The target is an RNA-binding protein from Mycobacteriaceae.

Target sequence: MTDLSRRTHPASRRVIDLATGILMGLRGCSEQEAFNDLVATMHETGSGPDTLAQALIDLVTGSPATSPHHAEAIRQWGRLLPDRATYQSH

Starting antibody Fv, with heavy (HC) and light (LC) chains each numbered sequentially: VH: EVQLVESGGGLVQPGGSLRLSCAASGFTSSKSIMHWVRQAPGKGLEWVAGIVLSTGNTYYADSVKGRFTISADTSKNTAYLQMNSLRAEDTAVYYCARYDLSGDLKLDYWGQGTLVTVSS VL: DIQMTQSPSSLSASVGDRVTITCRASQFVNPYLIAWYQQKPGKAPKLLIYGASTLQSGVPSRFSGSGSGTDFTLTISSLQPEDFATYYCQQSLYVLLTFGQGTKVEIK

All structures and outcomes here come from computation, and none from experiment.

## Variant 1

The starting design receives leucine in place of HC Tyr59, phenylalanine in place of HC Tyr99 and histidine in place of LC Leu33. HC Tyr59 grazes target His43 and Gly46, HC Tyr99 has no steady contact, and LC Leu33 rests on target Phe35 and Val39.

Predicted affinity falls, and the start remains the running best. No reliable pose emerges. Polar histidine may suit the hydrophobic patch poorly, but its effect is not isolated.

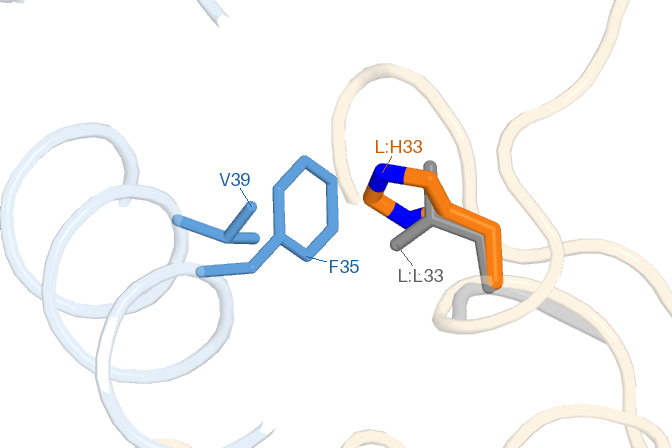
Histidine (orange) in place of LC Leu33 (gray), overlaid on the earlier pose beside target Phe35 and Val39 (blue). Throughout, dashed lines are the polar contacts of just the one model drawn; the discussion ignores those that don't recur across predictions.

## Variant 2

CDR-L1 takes histidine in place of LC Asn30 and tryptophan in place of LC Tyr32. The asparagine lies against target Phe35, while the tyrosine contacts target Glu31, Gln32 and Phe35 and hydrogen-bonds to Glu31.

Predicted affinity rises, and both edits enter the running best. The new residues keep the same neighbors, though the hydrogen bond disappears. Larger ring surfaces may cover this stretch of helix better, and either edit could be responsible.

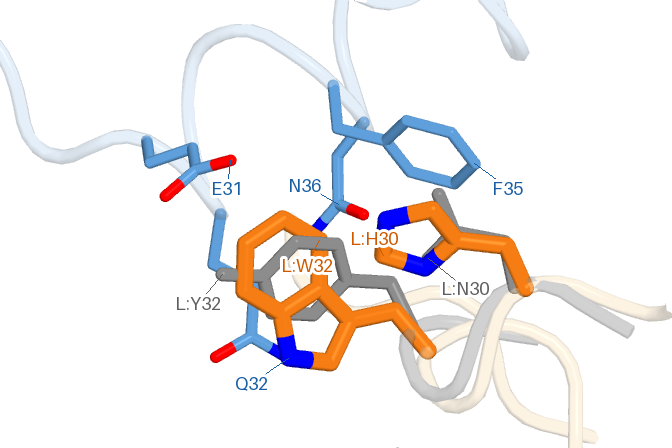
Tryptophan in place of LC Tyr32 and histidine in place of LC Asn30, with target Glu31, Gln32, Phe35 and Asn36.

## Variant 3

The edits are phenylalanine in place of HC Gly103, whose backbone hydrogen-bonds to target Asn36, and arginine in place of LC Tyr94, which sits against target Pro49.

The calculation strongly disfavors the pair, and it is dropped. The pose is uncertain. Phenylalanine might crowd CDR-H3 against the target, or arginine might be a poor substitute for a ring beside proline.

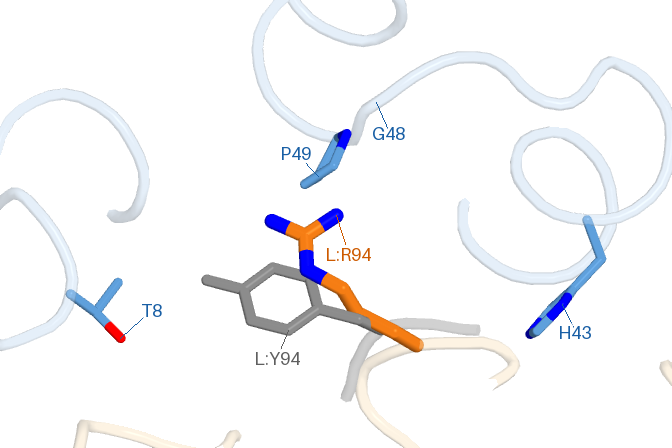
Arginine in place of LC Tyr94, overlaid on the earlier pose near target His43, Gly48 and Pro49.

## Variant 4

The sole edit is phenylalanine in place of HC Asp104, a CDR-H3 residue that brushes target Asn36.

Predicted affinity decreases, so aspartate stays. With no dependable pose, a poor fit for the bulky ring is only a guess.

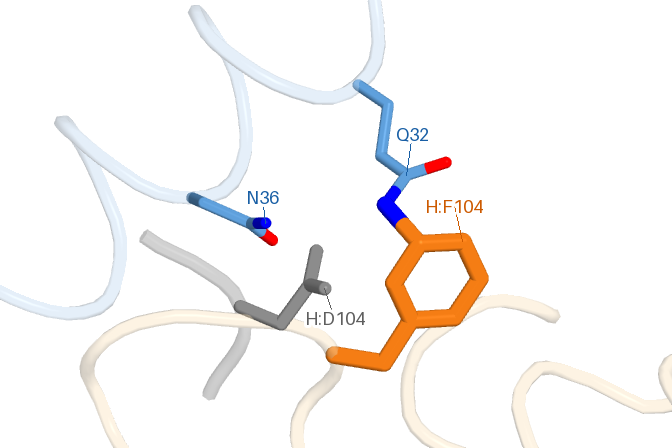
Phenylalanine in place of HC Asp104, with target Gln32 and Asn36.

## Variant 5

Phenylalanine in place of LC Tyr94 removes the hydroxyl from the CDR-L3 ring that meets target Pro49.

The edit is disfavored by the calculation and is not kept. Although the model cannot place this variant reliably, the result suggests that the hydroxyl contributes.

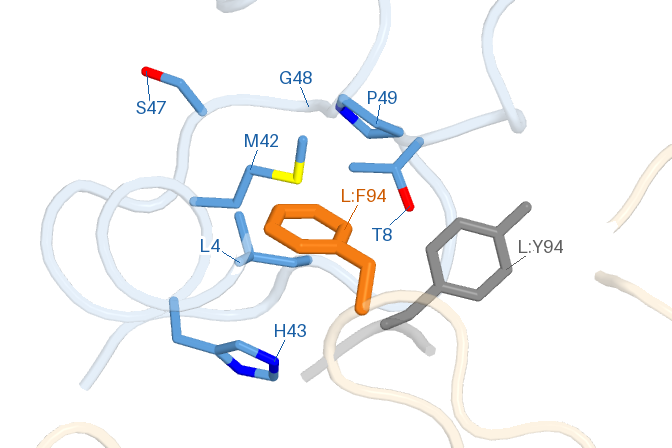
Phenylalanine in place of LC Tyr94, near target Met42, His43, Gly48 and Pro49.

## Variant 6

Alanine in place of LC Tyr94 removes both the hydroxyl and the ring lying against target Pro49.

Predicted affinity falls, and tyrosine remains. Alanine loses the proline contact and only skims target His43, probably because it is too short to fill the space.

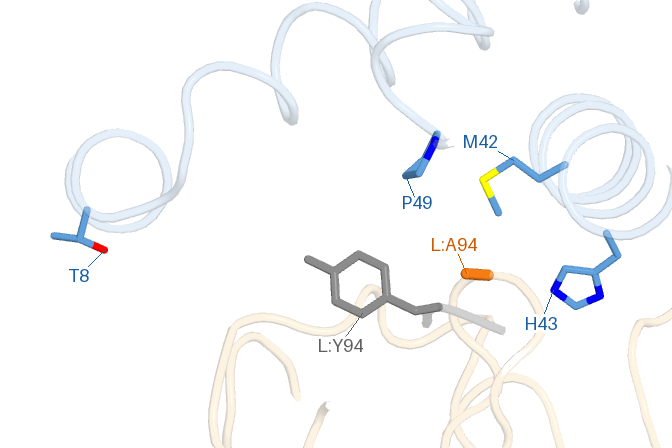
Alanine in place of LC Tyr94, with target Thr8, Met42, His43 and Pro49.

## Variant 7

This variant has arginine in place of HC Ile33, which contacts target His43, and tyrosine in place of LC Phe28, which lies along target Arg13.

Predicted affinity decreases, leaving the running best unchanged. No trustworthy pose explains why. Both edits add polarity to nonpolar side chains, which could disturb either contact.

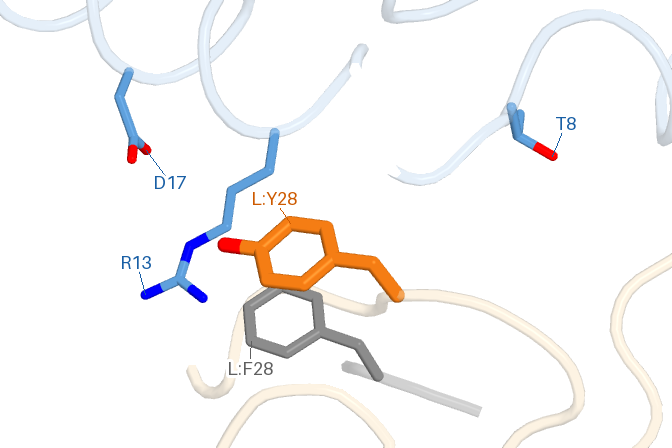
Tyrosine in place of LC Phe28, with target Thr8, Arg13 and Asp17.

## Variant 8

The edits are isoleucine in place of HC Met34, isoleucine in place of HC Asp104 and valine in place of HC Leu105. The methionine has no steady target contact, the aspartate grazes target Asn36, and the leucine rests on target Asn36 and Val39.

Predicted affinity increases, and all three edits carry forward. HC Ile104 now packs against target Gln32, HC Val105 just reaches target Val39, and HC Ile34 makes no steady contact. HC Val52 loses its contact with target Glu44, and HC Gly103 its hydrogen bond to target Asn36. Trading a charge for nonpolar packing may outweigh these losses, but no edit is tested alone.

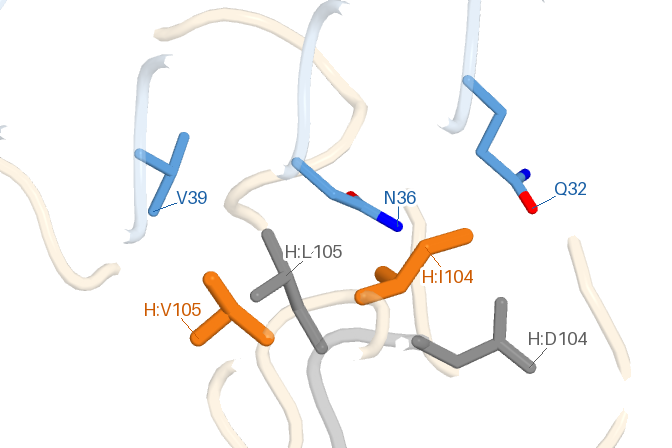
Valine in place of HC Leu105 and isoleucine in place of HC Asp104, with target Gln32, Asn36 and Val39.

## Variant 9

CDR-H3 receives phenylalanine in place of HC Ser102, which lightly touches target Asn36.

Predicted affinity falls sharply, so serine stays. The pose is unresolved. The loop may need a small or polar residue here to hold its shape.

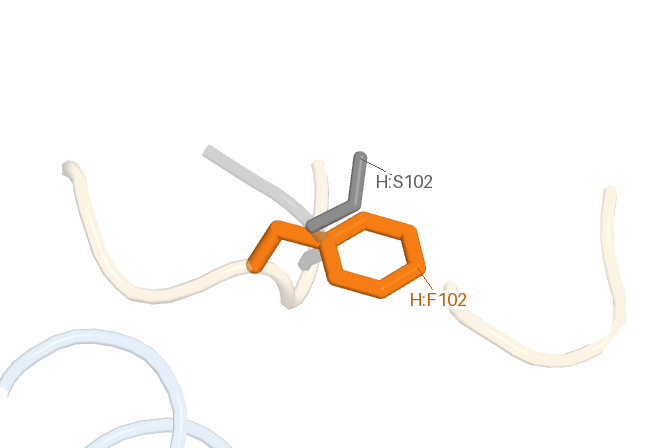
Phenylalanine in place of HC Ser102, with no target residue close enough to draw.

## Variant 10

This variant combines valine in place of HC Ile33, tyrosine in place of HC Ile104 and lysine in place of LC His30. The old residues contact target His43, Gln32 and Phe35, respectively.

The set is strongly disfavored by the calculation and discarded. No reliable pose is available. The result echoes variant 4, which also has a ring at HC position 104, though the other edits may matter as much.

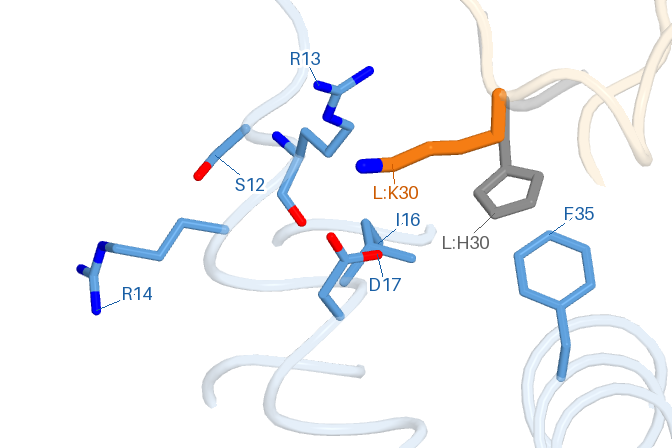
Lysine in place of LC His30, overlaid on the earlier pose near target Arg13, Ile16, Asp17 and Phe35.

## Variant 11

Arginine in place of HC Ser54 accompanies phenylalanine in place of LC Tyr94. The CDR-H2 serine brushes target Glu44, and the tyrosine by now covers target Gly48 and Pro49.

Predicted affinity decreases, and neither edit is kept. HC Arg54 forms a salt bridge with target Glu44, but the pose shifts. LC Phe94 meets target Leu4 instead, and HC Tyr99 loses a contact it has with target His43 in the running best. As in variant 5, the missing hydroxyl may be costly, while the arginine's own effect is unknown.

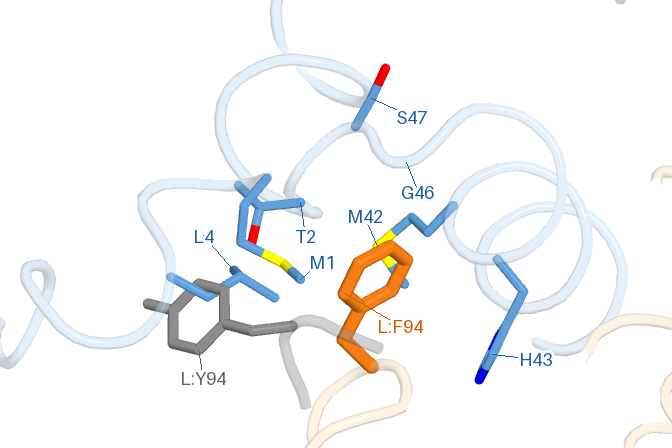
Phenylalanine in place of LC Tyr94, near target Leu4, Met42, His43 and Gly46.

## Variant 12

The edit is glutamate in place of HC Leu101, a CDR-H3 residue lying against target Ala40 and His43.

Predicted affinity decreases steeply, and leucine is retained. The model settles on no clear pose. A carboxylate is plausibly costly to bury here and may be repelled by target Glu44.

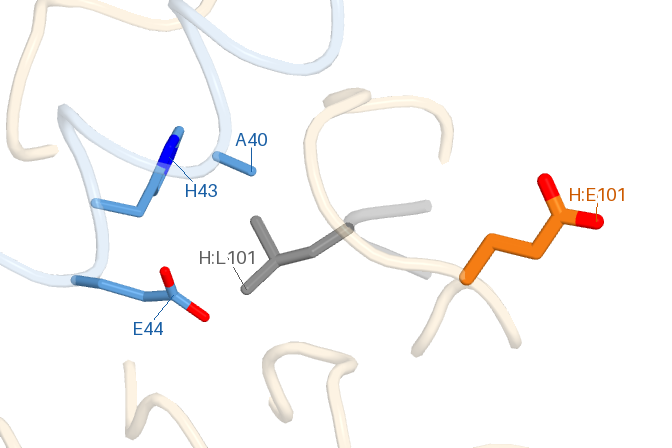
Glutamate in place of HC Leu101, overlaid on the earlier pose with target Ala40, His43 and Glu44.

## Variant 13

The light chain takes valine in place of LC Trp32, phenylalanine in place of LC Leu33 and serine in place of LC Val95. The tryptophan covers target Glu31, Gln32 and Phe35, the leucine meets target Phe35, and the valine contacts target Met42 and His43.

The calculation heavily disfavors this variant, so the running best stands. Its pose is uncertain. Two edits remove nonpolar surface and the third adds bulk, and any of them could spoil the fit.

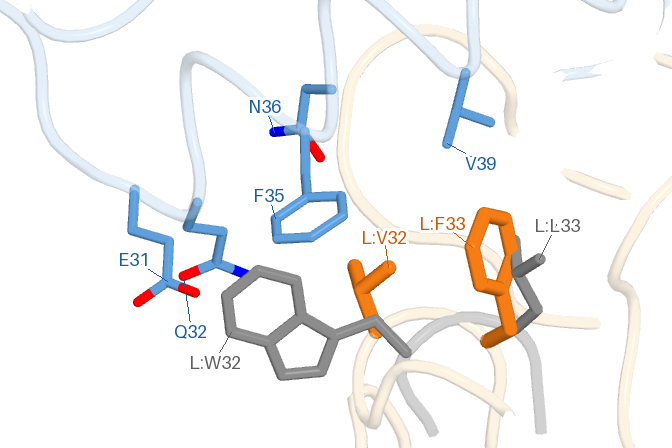
Valine in place of LC Trp32 and phenylalanine in place of LC Leu33, near target Glu31, Gln32, Phe35 and Val39.

## Variant 14

The edits are histidine in place of HC Gly103, serine in place of LC Phe28 and phenylalanine in place of LC His30. The glycine skims target Asn36, while the two light-chain residues rest on target Arg13 and Phe35, respectively.

Predicted affinity falls a long way, and none is carried forward. No dependable pose separates their effects. Replacing the glycine may crowd the loop, as proposed for variant 3, and serine offers little surface to target Arg13.

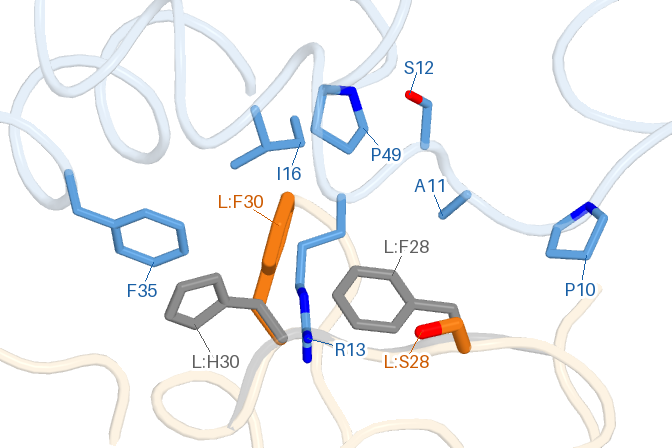
Phenylalanine in place of LC His30 and serine in place of LC Phe28, overlaid on the earlier pose near target Ser12, Arg13, Ile16 and Phe35.

## Variant 15

CDR-L3 receives phenylalanine in place of LC Leu93, which contacts target Pro49.

Predicted affinity rises, and the edit is kept. The ring retains target Pro49 and also reaches Ile16. Elsewhere, LC Tyr94 gains a hydrogen bond to target Asp50, LC Phe28 adds target Ser12, and HC Gly103 regains its backbone hydrogen bond to target Asn36, while HC Leu101 loses target Ala40. The larger side chain likely bridges two nonpolar residues and helps seat the surrounding loops.

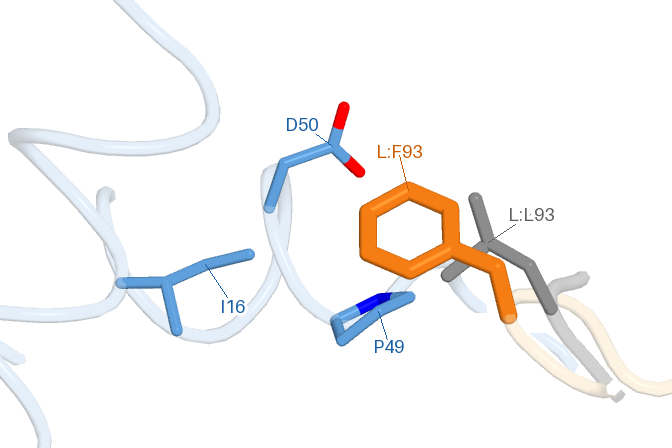
Phenylalanine in place of LC Leu93, with target Ile16, Pro49 and Asp50.

## The final design

Variant 15 is the overall best, carrying HC Ile34, Ile104 and Val105 with LC His30, Trp32 and Phe93. Its predicted affinity is far above that of the start, and its interface is modelled with moderate confidence.

Final sequence: VH: EVQLVESGGGLVQPGGSLRLSCAASGFTSSKSIIHWVRQAPGKGLEWVAGIVLSTGNTYYADSVKGRFTISADTSKNTAYLQMNSLRAEDTAVYYCARYDLSGIVKLDYWGQGTLVTVSS VL: DIQMTQSPSSLSASVGDRVTITCRASQFVHPWLIAWYQQKPGKAPKLLIYGASTLQSGVPSRFSGSGSGTDFTLTISSLQPEDFATYYCQQSFYVLLTFGQGTKVEIK

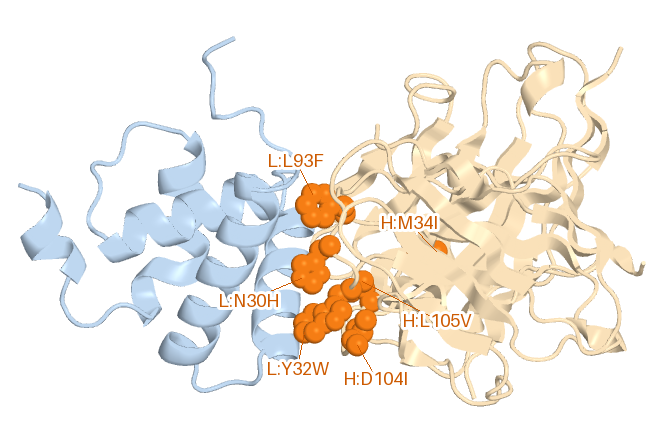
The final complex, with the target pale blue, the binder pale orange and side chains that differ from the start as orange spheres.

## What this target wants

The predictions favor an interface built largely on light-chain rings and nonpolar side chains. LC His30, Trp32 and Leu33 gather around target Phe35, LC Phe28 covers target His9, Ser12 and Arg13, and LC Phe93 spans target Ile16 and Pro49. Tyrosine is preferred at LC position 94, where it lies against target Gly48 and Pro49 and hydrogen-bonds to Asp50. Single edits support the choices at LC positions 93 and 94, whereas the others rest on combined edits.

Around target His43, the favored design uses aliphatic HC Ile33, HC Val52 and LC Val95, with HC Asn57 and Tyr59 hydrogen-bonding to the target backbone. In CDR-H3, it keeps HC Ser102 and Gly103 small near target Asn36 and sets HC Ile104 against target Gln32.

The calculation disfavors glutamate at HC position 101, phenylalanine at HC position 102 or 104, and removal of the hydroxyl or ring from LC Tyr94. With less certainty, it also disfavors enlarging HC Gly103 or shrinking the CDR-L1 aromatic residues.